The target is large ribosomal subunit protein uL11B from Halalkalibacterium halodurans.

Target sequence: MEKVIKQIVTINLEAGKANPAKVGKDLAPTGINLLGFCNQYNEMTKLQLGLVVPAKITIYEDRSFNVKLKTPPAAFLLKKYAGVEKGAAQPGKEVVGSITTQQLRTIAEIKLPDLNTTSIDRAMKIIAGTARNMGINIEDD

Starting nanobody binder: QLQLVESGGGLVQAGGSMRLSCAASRNSSSIIRGWHRQAPGKQRELVAKILDGITEYADSVKGRFTISRDNTKNTVYLQMNSLKVEDTAVYYCAALVFSDGKNYWGQGTQVTVSS

Every structure and outcome here comes from computational prediction, with nothing measured in a lab.

## Mutant 1

Problem: In the starting binder, our first parent, S30 hydrogen-bonds to target E109, I54 rests against target K80 and Y81, and E56 grazes target L49 and G50. Can a mutant with S30M, I54Q and E56N out-bind it?

Solution: No, it is predicted to fall far short, and no reliable binding arrangement emerges. Losing a hydroxyl and a hydrophobic contact could both hurt, but the swaps cannot be judged separately.

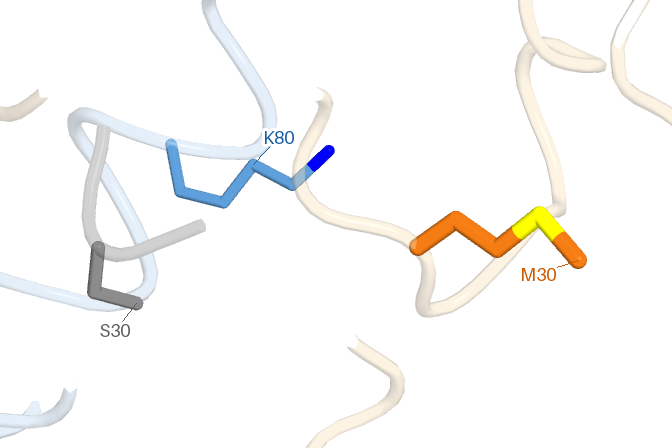
S30M with target K80, the old binder overlaid on the new pose, showing the old side chain in gray, the new in orange and the target in blue. Throughout, dashed lines are the polar contacts of just the one model drawn; the description keeps to bonds found in a majority of the models.

## Mutant 2

Problem: Suppose we introduce only S30A, removing the hydroxyl that bonds to target E109. What happens to binding?

Solution: Predicted binding decreases sharply, and the binder's placement becomes uncertain. This parent probably depends on serine donating a hydrogen bond to the glutamate.

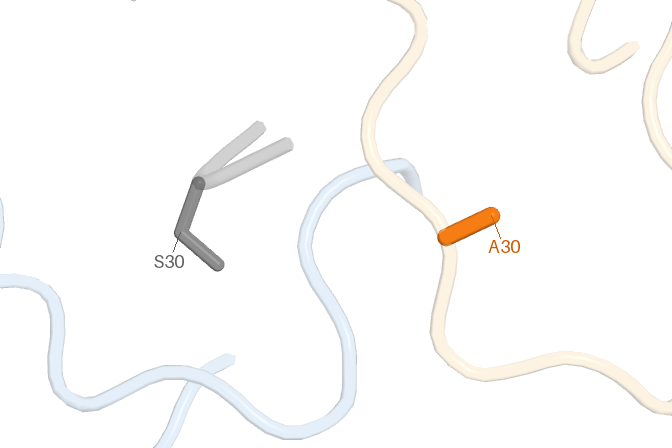
S30A, with the old binder overlaid on the new pose and no target residue near enough to draw.

## Mutant 3

Problem: Binder S29 hydrogen-bonds to target T106, while I32 and A94 lie against target Q48 and L47, respectively. Is the binder weaker or stronger with S29L, I32F and A94Y?

Solution: Much weaker in the prediction, with no trustworthy pose. All three side chains grow, so crowding is a plausible cause.

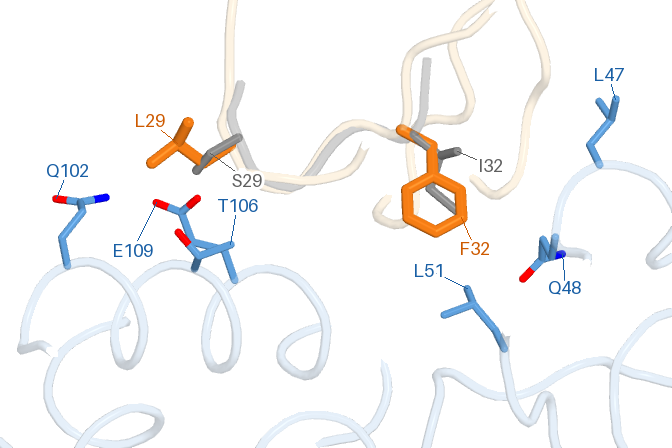
S29L and I32F with target L47, Q48, T106 and E109.

## Mutant 4

Problem: Binder S29 bonds to target T106, I32 meets target Q48, and A95 brushes target L47. If S29H, I32Y and A95I were the only differences from the parent, would binding remain the same?

Solution: No, it would be expected to decrease greatly. The complex is too uncertain to read, though added bulk may again be responsible.

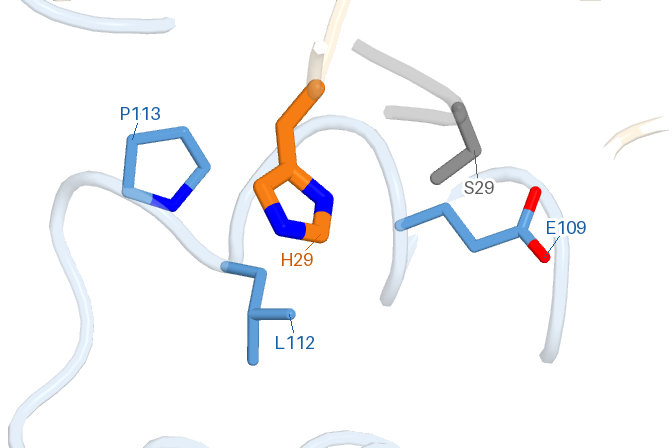
S29H with target E109, L112 and P113, the old binder overlaid on the new pose.

## Mutant 5

Problem: Binder S30 bonds to target E109, and S99 just reaches target P113. True or false: S30A with S99K changes binding very little.

Solution: False; predicted binding deteriorates badly, leaving no dependable pose. S30A does this alone, so we learn little about the lysine.

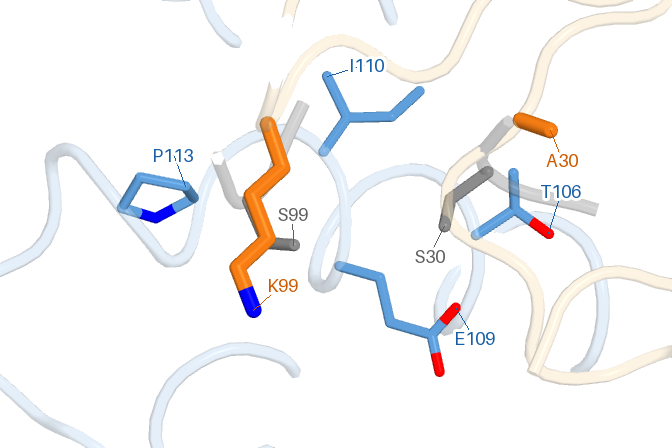
S30A and S99K with target T106, E109, I110 and P113.

## Mutant 6

Problem: Binder S29 bonds to target T106, and I54 leans on target K80 and Y81. Do S29M and I54Y impair binding?

Solution: Yes, modelled binding is impaired. M29 still touches target T106 but forms no hydrogen bond. Y54 gains a hydrogen bond to target K80 but gives up packing against Y81, and binder R44 comes close to the similarly charged target K46. Any of these costs might outweigh the new bond.

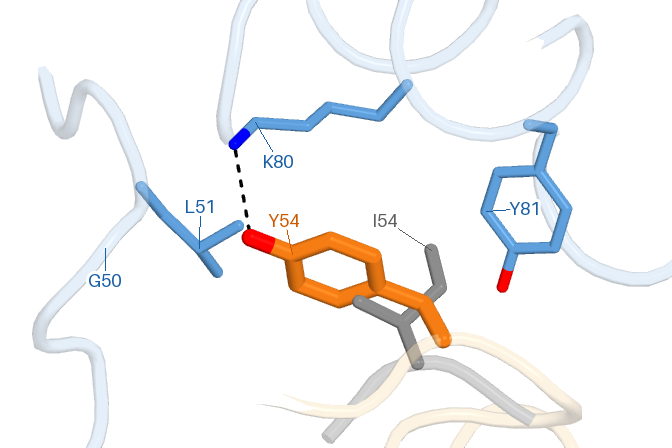
I54Y with target G50, L51, K80 and Y81.

## Mutant 7

Problem: Binder I32 sits against target Q48. Can the I32Y mutant out-bind the parent?

Solution: No, its predicted binding falls far short, without a convincing docked position. The site probably lacks room for a large aromatic ring. This swap alone could account for mutant 4.

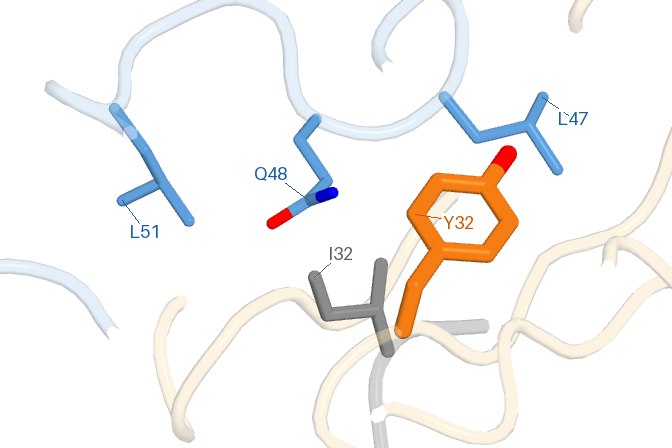
I32Y with target L47, Q48 and L51.

## Mutant 8

Problem: Binder S99 makes only glancing contact with target P113. What happens to binding if we introduce S99R?

Solution: Predicted binding increases, and this mutant becomes the parent. R99 merely skims target L112 and P113, while binder I32 picks up contact with target L47. The benefit may be indirect, since arginine's own contacts do not explain it.

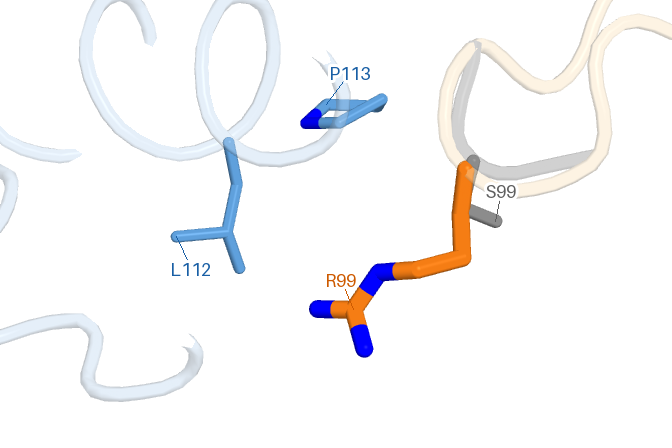
S99R with target L112 and P113.

## Mutant 9

Problem: Binder I54 lies against target K80 and Y81, and L96 against target L47 and Q48. Weaker or stronger: the parent with I54L and L96H?

Solution: Stronger by prediction, so both swaps join S99R in the parent. Each keeps its packing partners, and H96 adds a hydrogen bond to target Q48. Histidine plausibly suits this spot by offering a flat face to leucine and a polar nitrogen to glutamine, though neither swap is tested alone.

Elsewhere, the backbone of binder L51 bonds to target Y81, and binder D52 shifts its hydrogen bond from target Y81 to T106. Binder S28 loses its bond to target E109, and I32 its contact with target L47.

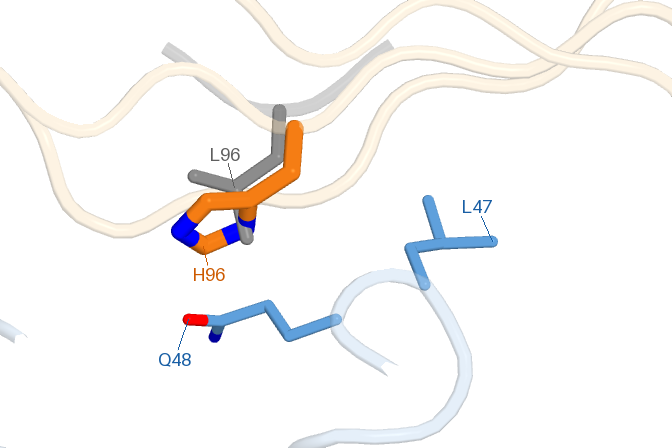
L96H with target L47 and Q48.

## Mutant 10

Problem: Binder S30 still bonds to target E109, while G53 has no consistent partner. With S30A and G53T as the only changes, would binding remain the same?

Solution: Yes, it is predicted to remain about the same, and the parent stays. A30 loses the bond but nestles against target E109 and I110, while T53 grazes target Y81 and Q103. The improved parent may depend less on the serine, or T53 may compensate.

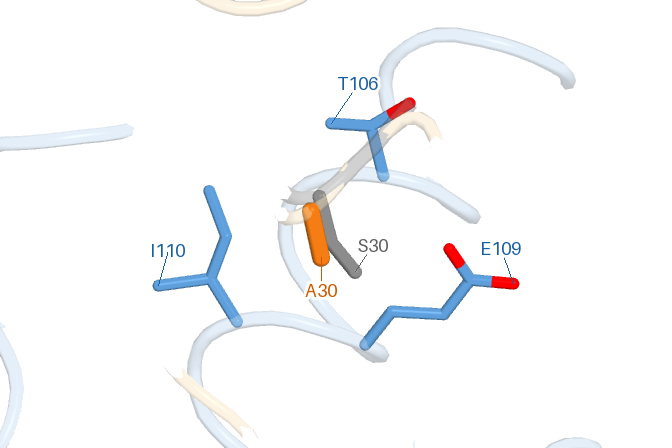
S30A with target T106, E109 and I110.

## Mutant 11

Problem: Binder S30 bonds to target E109, and H96 touches target L47 and bonds to Q48. True or false: S30A with H96F changes binding very little.

Solution: True, according to the prediction, and neither swap is kept. A30 contacts target E109 and I110, and F96 covers target L47 and Q48 without the hydrogen bond. Binder S28 regains its bond to target E109, while N103 loses one to target M44. A ring's packing may therefore suffice at position 96.

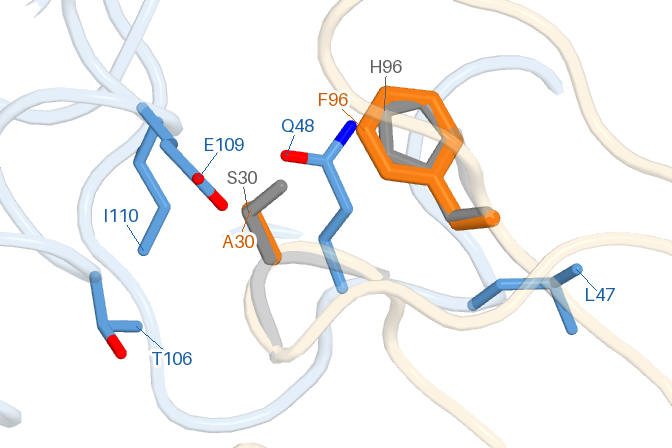
S30A and H96F with target L47, Q48, E109 and I110.

## Mutant 12

Problem: Binder F98 presses on target P72 and I110, while N103 touches target L47 and bonds to the backbone of target M44. Do F98L and N103V impair binding?

Solution: Yes, predicted binding is severely impaired, with no credible pose. Leucine offers less surface than phenylalanine, and valine's side chain cannot hydrogen-bond, so either loss could be responsible.

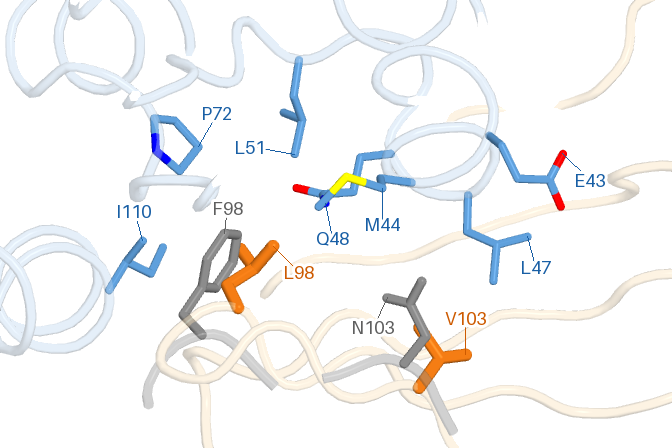
F98L and N103V with target M44, L47, P72 and I110.

## Mutant 13

Problem: Binder S30 bonds to target E109, and R99 brushes target P113. Can a mutant with S30A and R99K out-bind the parent?

Solution: No, it is predicted to fall far short and cannot be placed reliably. This parent tolerates S30A in two other pairings, which casts suspicion on lysine or the combination. The contacts offer no explanation.

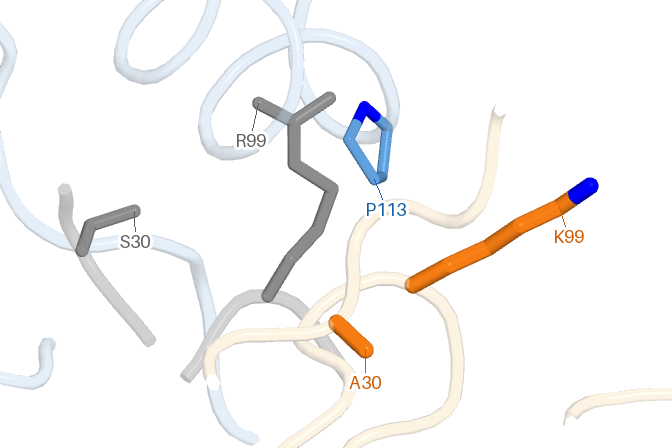
S30A and R99K with target P113, the old binder overlaid on the new pose.

## Mutant 14

Problem: Binder S28 now only skims target E109. If we introduce S28N, what happens to binding?

Solution: Computed binding stays put, as does the parent. N28 remains just as peripheral. Binder S30 loses its bond to target E109 but gains contact with I110, and binder K49 and F98 settle against target Q48, perhaps balancing the loss.

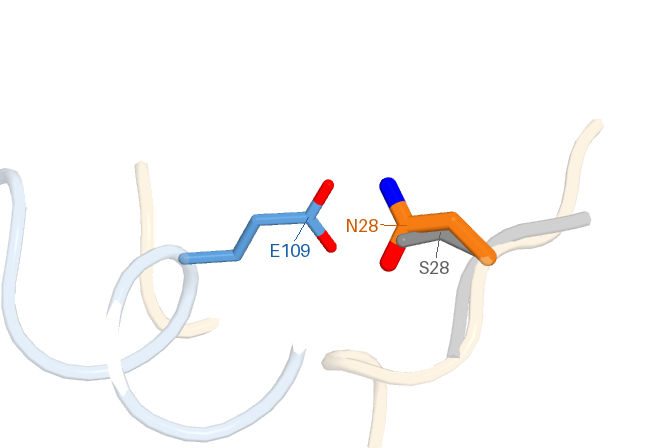
S28N with target E109.

## Mutant 15

Problem: In this parent, S29 hydrogen-bonds to target Q102 and T106. Does S29Q make binding weaker or stronger?

Solution: Neither, in the prediction, and the swap is dropped. Q29 hardly reaches either residue, suggesting that these bonds are dispensable here.

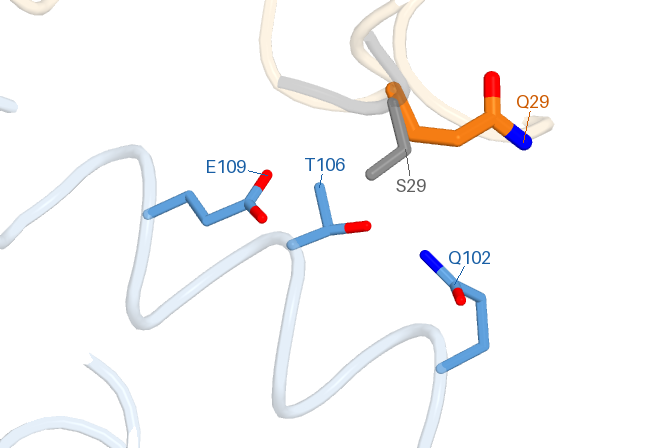
S29Q with target Q102, T106 and E109.

## Mutant 16

Problem: Binder A95 lightly touches target L47. If A95W were the only difference, would binding remain the same?

Solution: No, it would be expected to decrease. W95 still only grazes target L47. Binder S30 trades its bond to the target E109 side chain for backbone bonds to E109 and I110, and binder L51 loses its bond to target Y81. The large ring may disturb neighboring loops without adding useful contact.

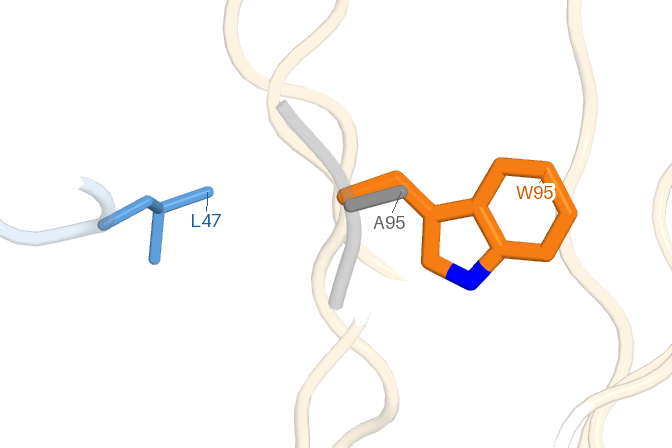
A95W with target L47.

## Mutant 17

Problem: Binder A94 and N103 contact target L47, N103 also bonds to target M44, and R99 brushes target P113. True or false: A94L, R99F and N103L together change binding very little.

Solution: False; modelled binding deteriorates greatly. F99 lies against target E109, L112 and P113, but L94 loses steady contact, and L103 keeps target L47 without the M44 bond. Binder S30 also loses its bond to target E109, and binder L46 its contact with target L49. A disturbed fit around target L47 may outweigh the added packing.

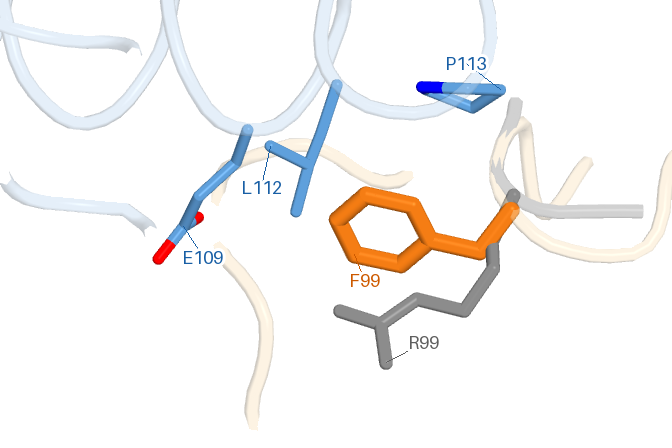
R99F with target E109, L112 and P113.

## Mutant 18

Problem: Binder G53 and T55 have no lasting target contacts, and R99 grazes target P113. Do G53T, T55I and R99E impair binding?

Solution: No, they slightly improve predicted binding, and all three enter the parent. T53 hydrogen-bonds to target Q103, I55 has no steady partner, and E99 only skims target P113. Binder S28 regains its bond to target E109. The threonine hydroxyl may help, but its effect is not isolated. Positive charge at position 99 appears unnecessary.

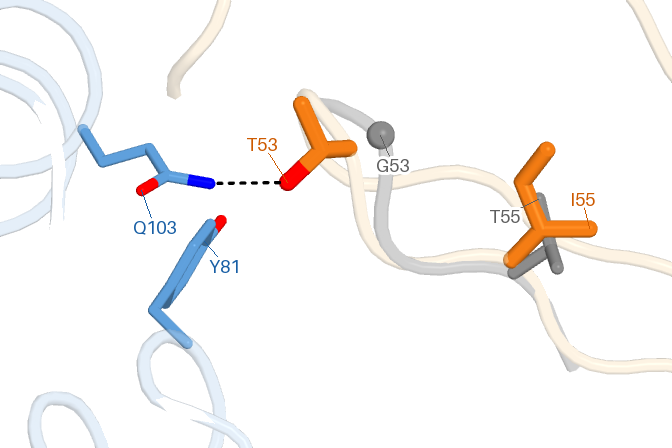
G53T and T55I with target Y81 and Q103.

## Mutant 19

Problem: Binder D52 touches target Y81 and bonds to target T106, while T53 bonds to target Q103. Can a mutant with D52Y and T53L out-bind the parent?

Solution: No, its predicted binding falls short. Y52 spreads across target Y81, Q102, Q103 and T106, while L53 makes only faint contact. Both hydrogen bonds vanish, as does a salt bridge between binder E56 and target K80. Extra surface seems a poor substitute for these polar pairings.

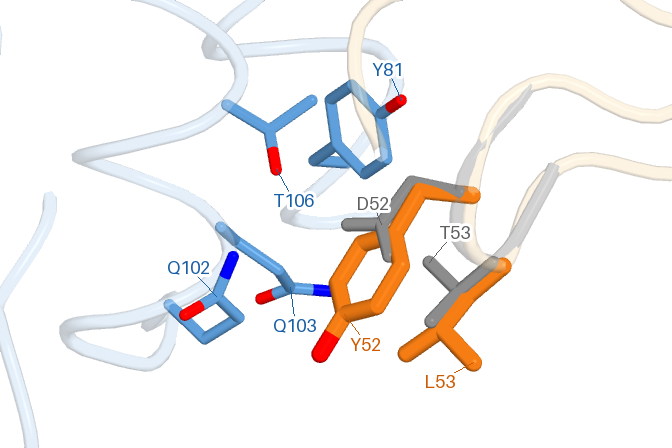
D52Y and T53L with target Y81, Q102, Q103 and T106.

## What this target wants

The best design is mutant 18, predicted to bind far better than the start. It carries G53T, I54L, T55I, L96H and S99E.

Final sequence: QLQLVESGGGLVQAGGSMRLSCAASRNSSSIIRGWHRQAPGKQRELVAKILDTLIEYADSVKGRFTISRDNTKNTVYLQMNSLKVEDTAVYYCAAHVFEDGKNYWGQGTQVTVSS

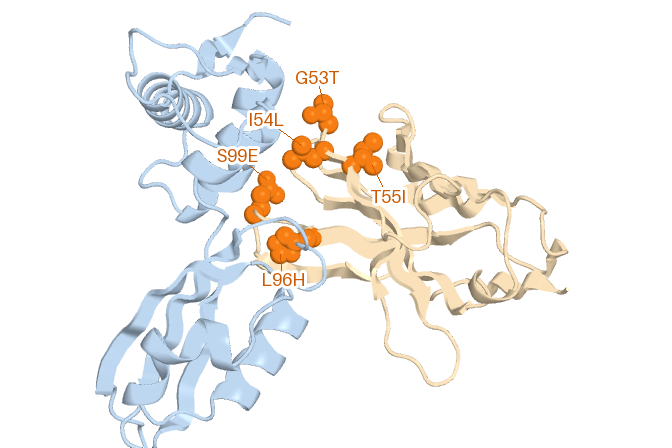
The final complex, with the target in pale blue, the binder in pale orange and side chains that differ from the start as orange spheres.

The predictions favor a close fit around target L47, supplied by binder H36, A94, H96, N103 and W105. Beside target Q48, they favor isoleucine at binder position 32 and a ring, histidine or possibly phenylalanine, at 96. They also support keeping binder F98 against target P72 and I110, and the N103 amide bonded to the target M44 backbone, though neither is tested alone.

Along the target helix from Q102 to E109, the favored binder residues are small and polar: S28, S29, S30, D52 and T53. Individual bonds there can be spared in an improved parent, although the starting design relies on S30. Next to target K80 and Y81, the best model places an aliphatic side chain at binder position 54 and an acid at 56.

The predictions disfavor tyrosine at binder position 32 and tryptophan at 95. They also disfavor combinations that enlarge position 94, make 103 hydrophobic, put bulky residues at 52 and 53, or pair alanine at 30 with lysine at 99.